# Fitting a nanobody to ribosomal protein uS11

The surface covered by this nanobody is a patch of strands bordered by helices and loops. It belongs to the target, small ribosomal subunit protein uS11 from Phytoplasma mali.

Target sequence: MFMIKKKKNKNKFKKNINLGIAHIHTTFNNTILTITDLQGNTITWSSAGSLGFKGSRKSTPFAAQIASSTAAKAALEHGMLKVEVFIKGPGAGREASIRSLQASGLEITSIRDVTTVPHNGCRPPKRPRG

Starting nanobody: QVQLQESGGGLVQPGSSLRLSCAASGFDFEDYVMHWVRQAPGKGPEWVSSIDTADGITNYATSVKGRFSISRDNPSKTLYLQMNSLRPEDSAVYYCARGRPGAYPGSVDGVDYRGQGTQVTVSS

Here is the predicted structure of the unmutated complex.
């Protein structure tokens, strides 16, 4: 791999230094936040379950708010200012997570739903048979 | 009570492979980033690898990248470390460790509990 030489030119504006990706994964049972740099290296993480929420409370909007603010505050402490949001899953905390990231002080530059869509006709994959 | 039990260590020759396992109980394993940390005699602990709860994002110390592979199986509450191309400097006690939420997972300060460890010795 050849490196770009150069330079000390004065490009002093700090491209991509303070921009990261907030991966929000909401499920029926949890809300999980992982904040990475643009290369995918994890800077911080949180989940409703790891913060003490139990059972169905892990997937409530309030739990999502708390998990998101915890991750956002830690990301701000690492110097992050802006995030792209990649959100996945159907849980009730989707909107609360996004609002909580903003309320904690991160600027959201884009939001993408990256939920994997089941593609096997009309049958959903969830069956609770033991 | 959080319990982490490592296994799979042993004495092997350089260039060999080992697979470490860690059985977790007493907490909702799937809610946590998990880590491997190692400690050689007379040295401080060294972070080796972490794996996220969602989407399986993995991180590795430079000294092991390309040779070690972390994985997890949430239904069985088990963490794994596949170690290939082992070198004498990989000799250490290897610990399974649970991540602390809100912490940076790439350092030993990002963990809150660890197991008793399993010894890996690489020697001719």
């Amino acid at each position: 791999m050849f490196m770009i030489k150069k330079k000390k030119n004065k490009n002093k504006f700090k491209k991509n230094i303070n921009l990261g990706i907030a991966h929000i994964h909401t499920t029926f049972n949890n809300t999980i936040l992982t904040i990475t740099d643009l290369q995918g290296n994890t800077i911080t993480w949180s989940s409703a379950g790891s913060l003490g929420f139990k059972g169905s409370r892990k997937s409530t909007p309030f739990a999502a708010q708390i998990a998101s603010s915890t991750a956002a505050k830690a990301a701000l402490e690492h110097g992050m200012l802006k995030v792209e949001v990649f959100i996945k899953g159907p849980g009730a905390g989707r909107e609360a997570s996004i609002r909580s990231l903003q309320a904690s002080g991160l600027e959201i530059t884009s939001i993408r739903d990256v939920t994997t869509v089941p593609h096997n006709g009309c049958r959903p994959p969830k069956r609770p048979r033991g | 009570q959080v319990q982490l039990q490592e296994s799979g260590g042993g004495l092997v020759q350089p260039g060999s492979s080992l697979r470490l396992s860690c059985a977790a109980s007493g907490f909702d394993f799937e809610d946590y980033v998990m880590h491997w940390v190692r400690q050689a005699p007379g040295k401080g602990p060294e972070w080796v690898s972490s794996i996220d709860t969602a989407d399986g994002i993995t991180n590795y110390a430079t000294s092991v990248k390309g040779r070690f592979s972390i994985s997890r199986d949430n239904p069985s509450k088990t963490l794994y470390l596949q170690m290939n191309s082992l070198r004498p400097e990989d000799s250490a006690v290897y610990y399974c460790a649970r991540g602390r939420p809100g912490a940076y997972p790439g350092s030993v300060d990002g963990v809150d509990y660890r197991g008793q460890g399993t010894q890996v010795t690489v020697s001719s």

All structures and outcomes here are computed, not measured. Numbering is sequential along each chain, without an antibody scheme. Residues are the binder's unless marked as the target's, and CDR1, CDR2 and CDR3 are its binding loops.

## Polar contacts and their neighbours

Were the binder to carry Asp31Arg + Tyr32Asp + Asn59His, how would it fare against the starting design?

Result: Likely far worse, with no reliable modelled placement. Originally, Asp31 in CDR1 forms a salt bridge with target Lys58, Tyr32 rests on target Trp45 and Ser50, and Asn59 in CDR2 hydrogen-bonds to target Thr42. Arginine may repel the lysine, though any of these substitutions could matter.

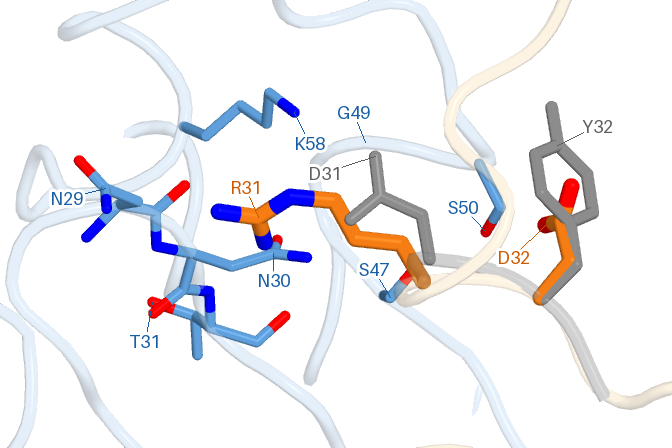
Asp31Arg + Tyr32Asp on the earlier pose near target Ser50 and Lys58, with old side chains gray, new ones orange and target residues blue. These views use one predicted model apiece and draw its polar contacts as dashes; the text follows the consensus of the predictions, so the two can differ.

Does Asp28Tyr + Asp52Tyr make a weaker binder?

Result: Yes, far weaker in prediction, and its position is uncertain. Tyrosine cannot reproduce Asp28's salt bridge to target Lys58, and may be too bulky where Asp52 grazes target Thr34.

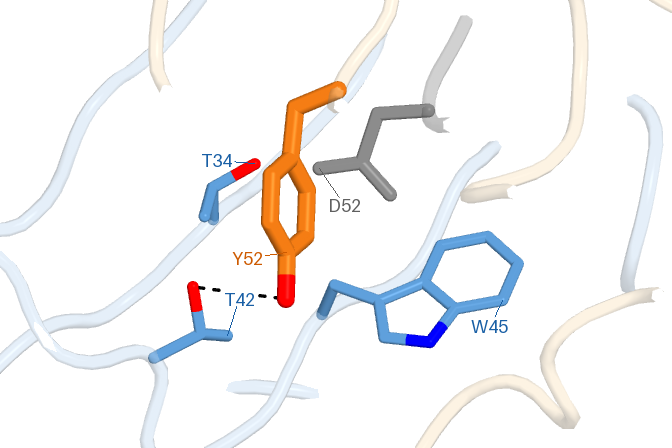
Asp52Tyr near target Thr34, Thr42 and Trp45.

After Ile57Gln + Gly99Tyr, does the nanobody bind more or less avidly?

Result: Much less avidly, the prediction suggests, with no dependable pose to explain why. Beforehand, Ile57 leans on target Thr34 and Gly99 skims target Trp45.

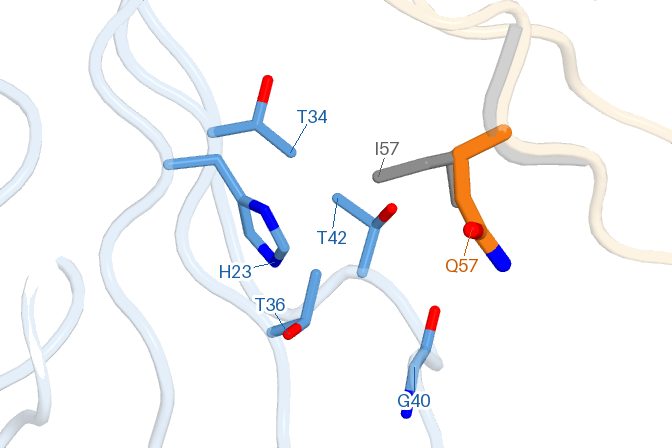
Ile57Gln on the earlier pose near target Thr34 and Thr42.

How would Asp31His + Tyr104Phe fare?

Result: Likely far worse, with an unresolved placement. Histidine removes the negative charge facing target Lys58, plausibly a bigger disturbance than removing a hydroxyl from the ring against target Ile43.

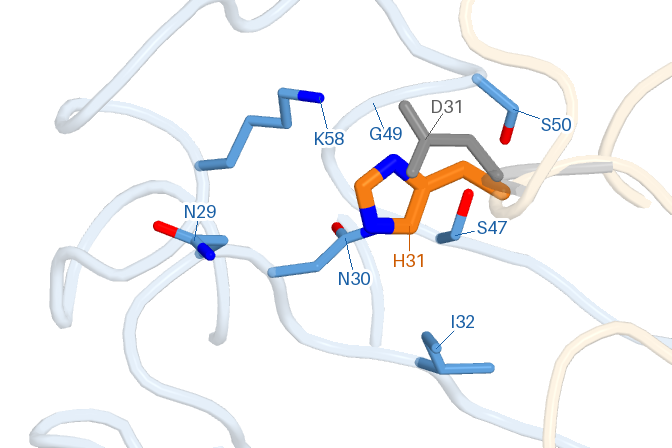
Asp31His on the earlier pose near target Asn30 and Lys58.

Might Asp55Arg + Ile57Ser weaken binding?

Result: Yes, predicted binding is far weaker, and no trustworthy pose emerges. Asp55 has no stable partner to lose, so the cause may be added positive charge near a basic protein, or the loss of Ile57's bulk against target Thr34.

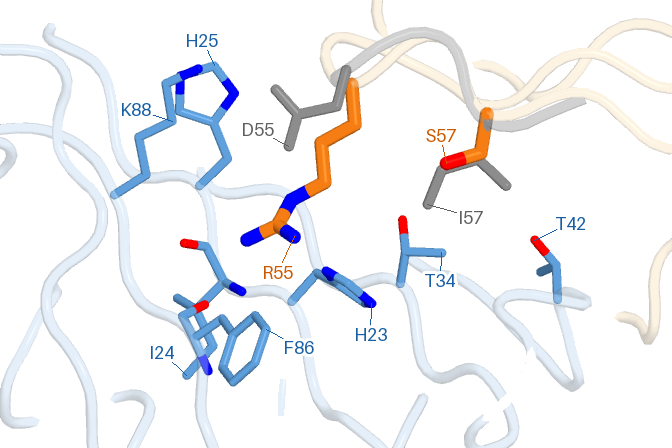
Asp55Arg + Ile57Ser on the earlier pose near target His25, Thr34 and Lys88.

## Around the target's Trp45 and Thr42

With Val33Pro + Pro105Val, is binding tighter or looser?

Result: Looser, as modelled. Pro33 still meets target Trp45. Val105 keeps proline's contact with target Thr42 and adds a backbone hydrogen bond to target Ile43, but Thr53 leaves target Ile32. Proline may strain CDR1 enough to outweigh the new bond.

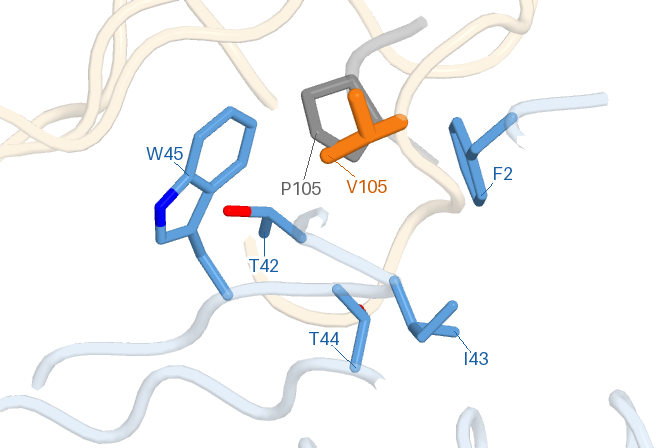
Pro105Val near target Thr42, Ile43 and Trp45.

Were the binder to carry Tyr32Phe + Asp55Leu, how would it compare?

Result: Likely better, and both substitutions are carried forward. Phe32 covers target Trp45 and Ser50 as tyrosine does, suggesting the hydroxyl is dispensable, while Leu55 gains a contact with target His25. Either could supply the improvement.

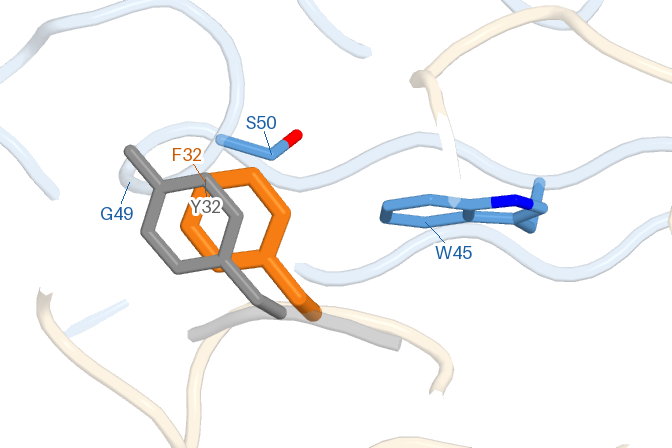
Tyr32Phe near target Trp45, Gly49 and Ser50.

Does Asp31Tyr + Asn59Gln weaken the best design so far?

Result: Yes, greatly, by prediction. Tyr31 offers target Lys58 a hydrogen bond in place of a salt bridge, while Gln59 still bonds to the backbone of target Thr42. The binder shifts and Asp28 also releases the lysine, so lost charge pairing is a plausible cause.

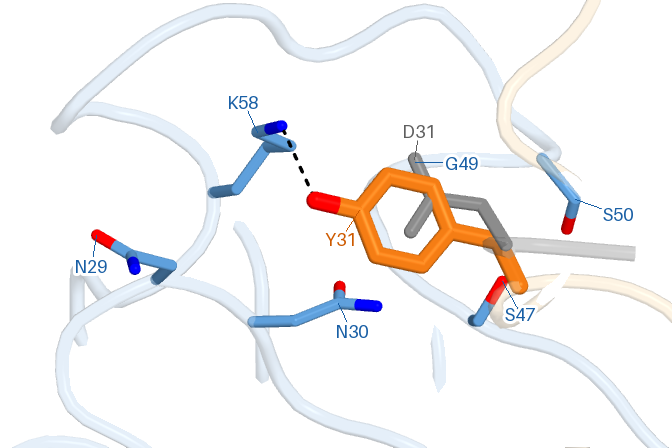
Asp31Tyr near target Asn30, Gly49 and Lys58.

After Val33Phe + Ala103Gly + Tyr104Ile, is binding more or less avid?

Result: More avid, as computed, and all three are kept. Phe33 reaches beyond target Trp45 to target Thr34 and Thr42, perhaps filling space that valine leaves open. Gly103 retains the backbone bond to target Thr44, Ile104 only brushes target Ile43 and His78, and Pro101 gains target Ser46. No single substitution can claim the credit.

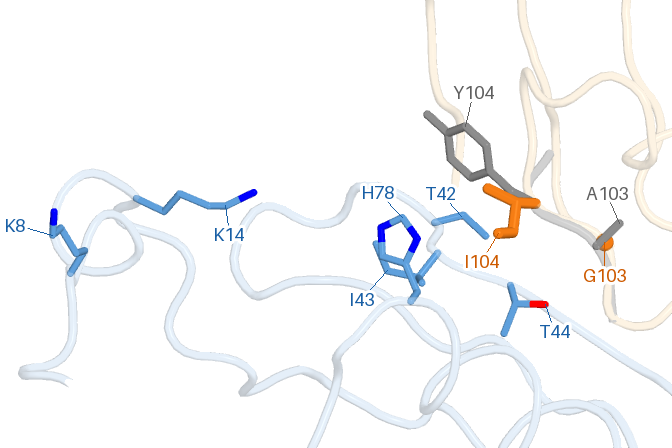
Ala103Gly + Tyr104Ile near target Ile43, Thr44 and His78.

## CDR3 and CDR1 along the target's strand and helix

How would Phe33Ala + Pro101Asp fare against the best design so far?

Result: Likely far worse. Ala33 touches only target Trp45. Asp101 gives up proline's contact with that tryptophan and hydrogen-bonds to target Ser46, Ser47 and Ser50, which may not repay the cost of stripping water from a charge.

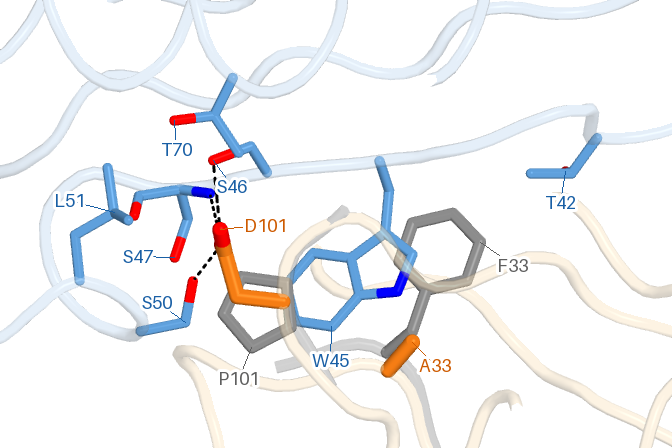
Phe33Ala + Pro101Asp near target Trp45, Ser46 and Ser50.

Would Pro101Gln + Gly103Gln make a weaker binder?

Result: Yes, weaker in prediction. Gln101 keeps proline's neighbours and adds a hydrogen bond to target Ser46, but Gln103 loses the backbone bond to target Thr44. The loop's shape may depend on proline's rigidity, a small residue at 103, or both.

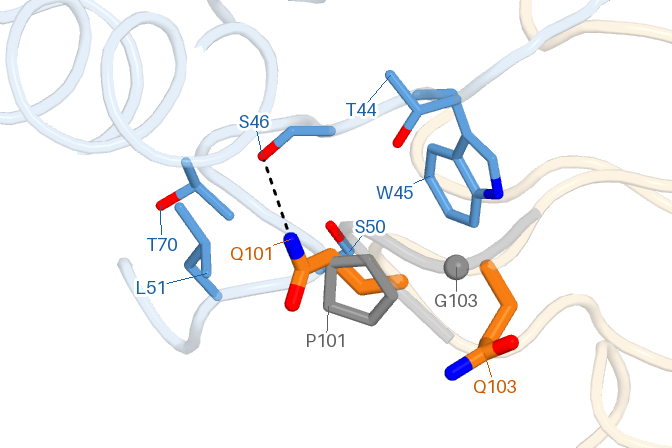
Pro101Gln + Gly103Gln near target Thr44, Trp45 and Ser46.

After Gly99Tyr + Ile104Phe, does the binder hold more or less tightly?

Result: Less tightly, as modelled. Tyr99 settles against target Trp45 and Phe104 against target Ile43, where the old residues make only glancing contact. These fuller contacts do not explain the decline.

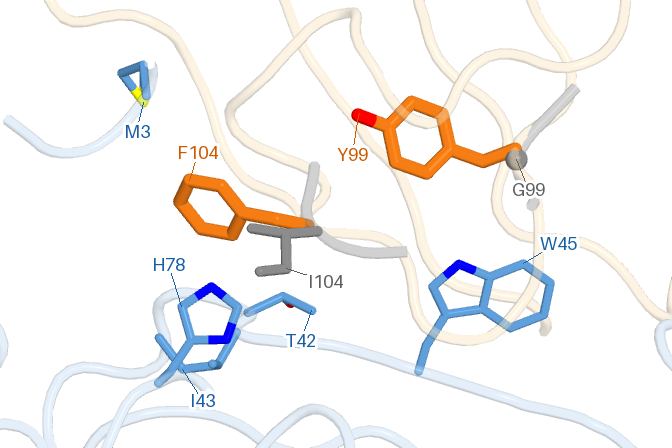
Gly99Tyr + Ile104Phe near target Ile43, Trp45 and His78.

Were the binder to carry Asp28Phe + Phe32Met + Gly102Ser, how would it do?

Result: Likely far worse. Phe28 forfeits the salt bridge to target Lys58, although Met32 preserves the ring's contacts. Ser102 keeps its backbone bond to target Trp45, but positions 102 and 103 lose theirs to target Thr44, and Pro101 leaves target Ser46 and Leu51. Both lost charge and a disturbed CDR3 may contribute.

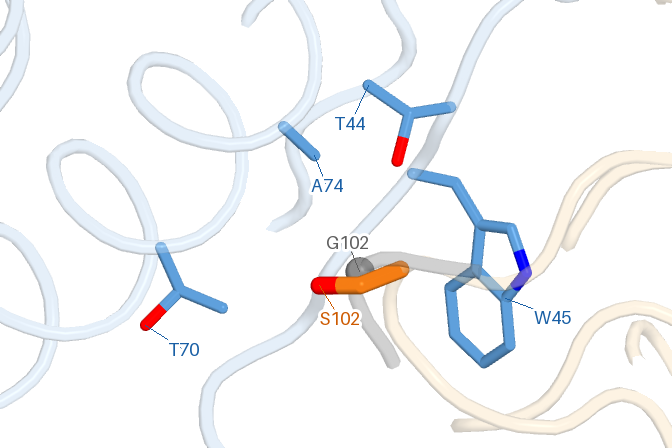
Gly102Ser near target Thr44 and Trp45.

Does Asp31Glu + Thr53Leu weaken binding?

Result: Yes, the predicted loss is large. Glu31 reproduces aspartate's contacts, and Leu53 touches target Trp45 as well as target Ile32. However, Asp28 parts from target Lys58 and Pro101 from target Ser46, so the larger side chains may unsettle the surrounding fit.

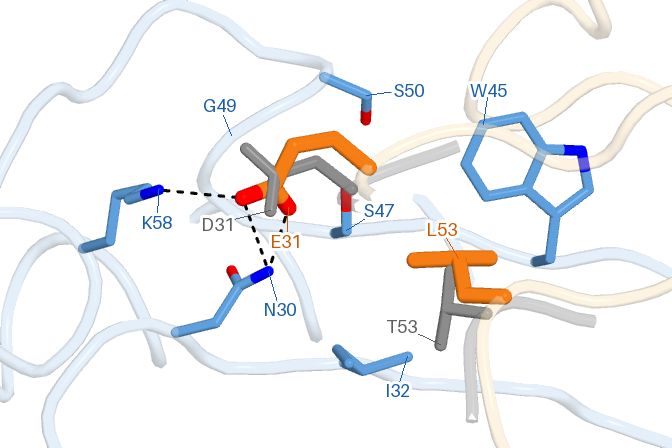
Asp31Glu + Thr53Leu near target Ile32, Trp45 and Lys58.

## The target's stretch from Thr42 to Leu51

After Leu55Glu + Pro105Val, does the nanobody bind more or less avidly?

Result: More avidly, by prediction, and both are carried forward. Unlike proline, valine has a backbone NH to donate, and Val105 again pairs with the backbone of target Ile43. This may outweigh what is lost: position 55 leaves target His25, Ile57 leaves target Thr34 and Asp28 leaves target Lys58. Pro105Val fares worse alongside Val33Pro in the starting design, so its context seems to matter.

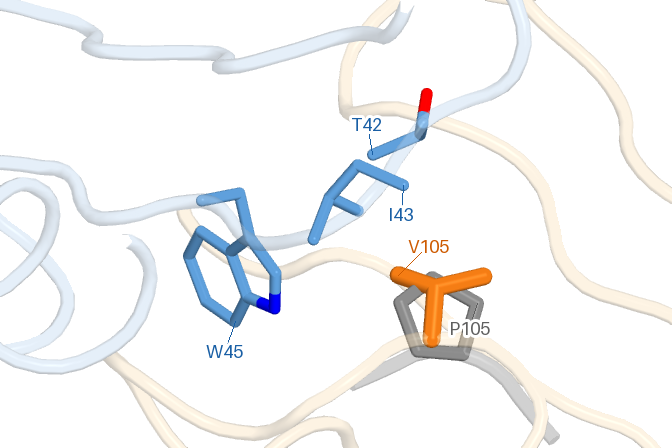
Pro105Val beside target Thr42, Ile43 and Trp45.

How would Pro101Glu + Gly102Ser compare with the best design so far?

Result: Likely far worse. Ser102 retains glycine's backbone bonds, but Glu101 trades contact with target Trp45 for hydrogen bonds to target Ser46 and Ser50. Arg100 loses its backbone bond to target Trp45, and Val105 no longer nestles against target Ile43. Again, an acid may sit poorly beside the nonpolar target Leu51.

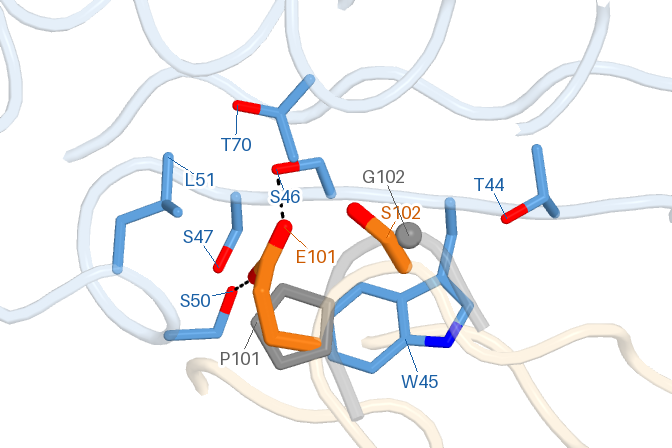
Pro101Glu + Gly102Ser near target Trp45, Ser46 and Leu51.

Does Phe32Tyr + Phe33Val make a weaker binder?

Result: Not weaker, just about equivalent in prediction, and the phenylalanines stay. Tyr32 keeps the same contacts. Val33 gives up target Thr34 and Thr42, but Asp52 bonds to target Thr42 and Thr53 meets target Ile32, possibly compensating.

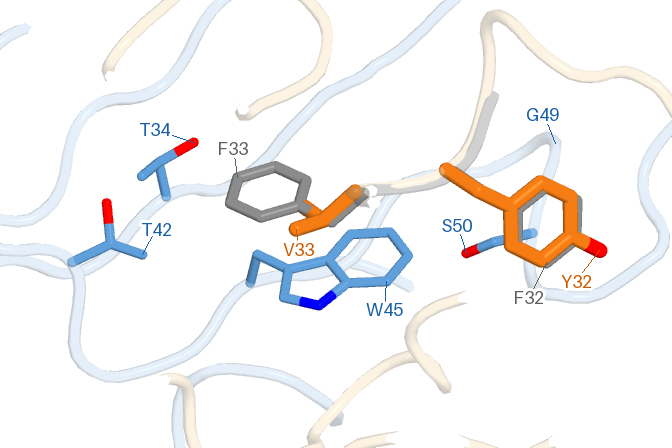
Phe32Tyr + Phe33Val near target Thr34, Thr42 and Trp45.

## The whole interface

The best design overall carries Tyr32Phe + Val33Phe + Asp55Glu + Ala103Gly + Tyr104Ile + Pro105Val. It is predicted to bind far better than the start, with a confidently modelled interface.

Final sequence: QVQLQESGGGLVQPGSSLRLSCAASGFDFEDFFMHWVRQAPGKGPEWVSSIDTAEGITNYATSVKGRFSISRDNPSKTLYLQMNSLRPEDSAVYYCARGRPGGIVGSVDGVDYRGQGTQVTVSS

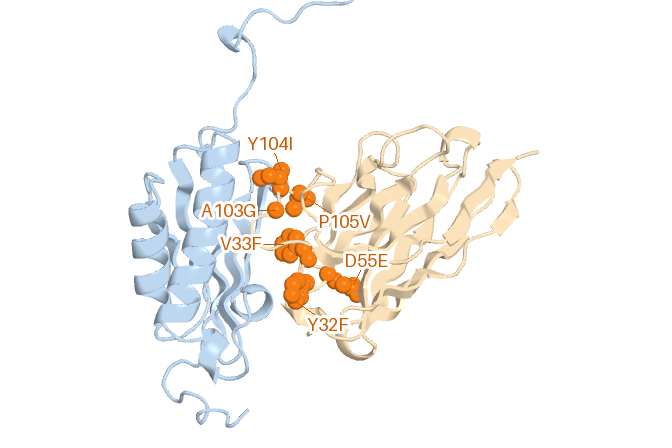
The final complex, with the target pale blue, the binder pale orange and side chains that differ from the start as orange spheres.

Because substitutions come in groups, preferences at single positions are inferences. In CDR3, the predictions favor a backbone that hydrogen-bonds along target Ile43, Thr44 and Trp45, with proline at 101, glycine at 102, a small residue at 103 and valine at 105.

In CDR1, they favor aspartate at 31, facing target Asn30 and Lys58, and at 28, which ends up paired with target Lys54. Target Trp45 suits an aromatic ring at 32 and a nonpolar side chain at 33, where two phenylalanines do about as well as tyrosine with valine. In CDR2, they favor keeping Asn59 against target Thr42 and isoleucine at 57, while 55 accepts leucine or glutamate.

The predictions argue against replacing either CDR1 aspartate, putting an acid or amide at 101, or enlarging the glycines at 99 and 102, even when the new side chain adds contacts.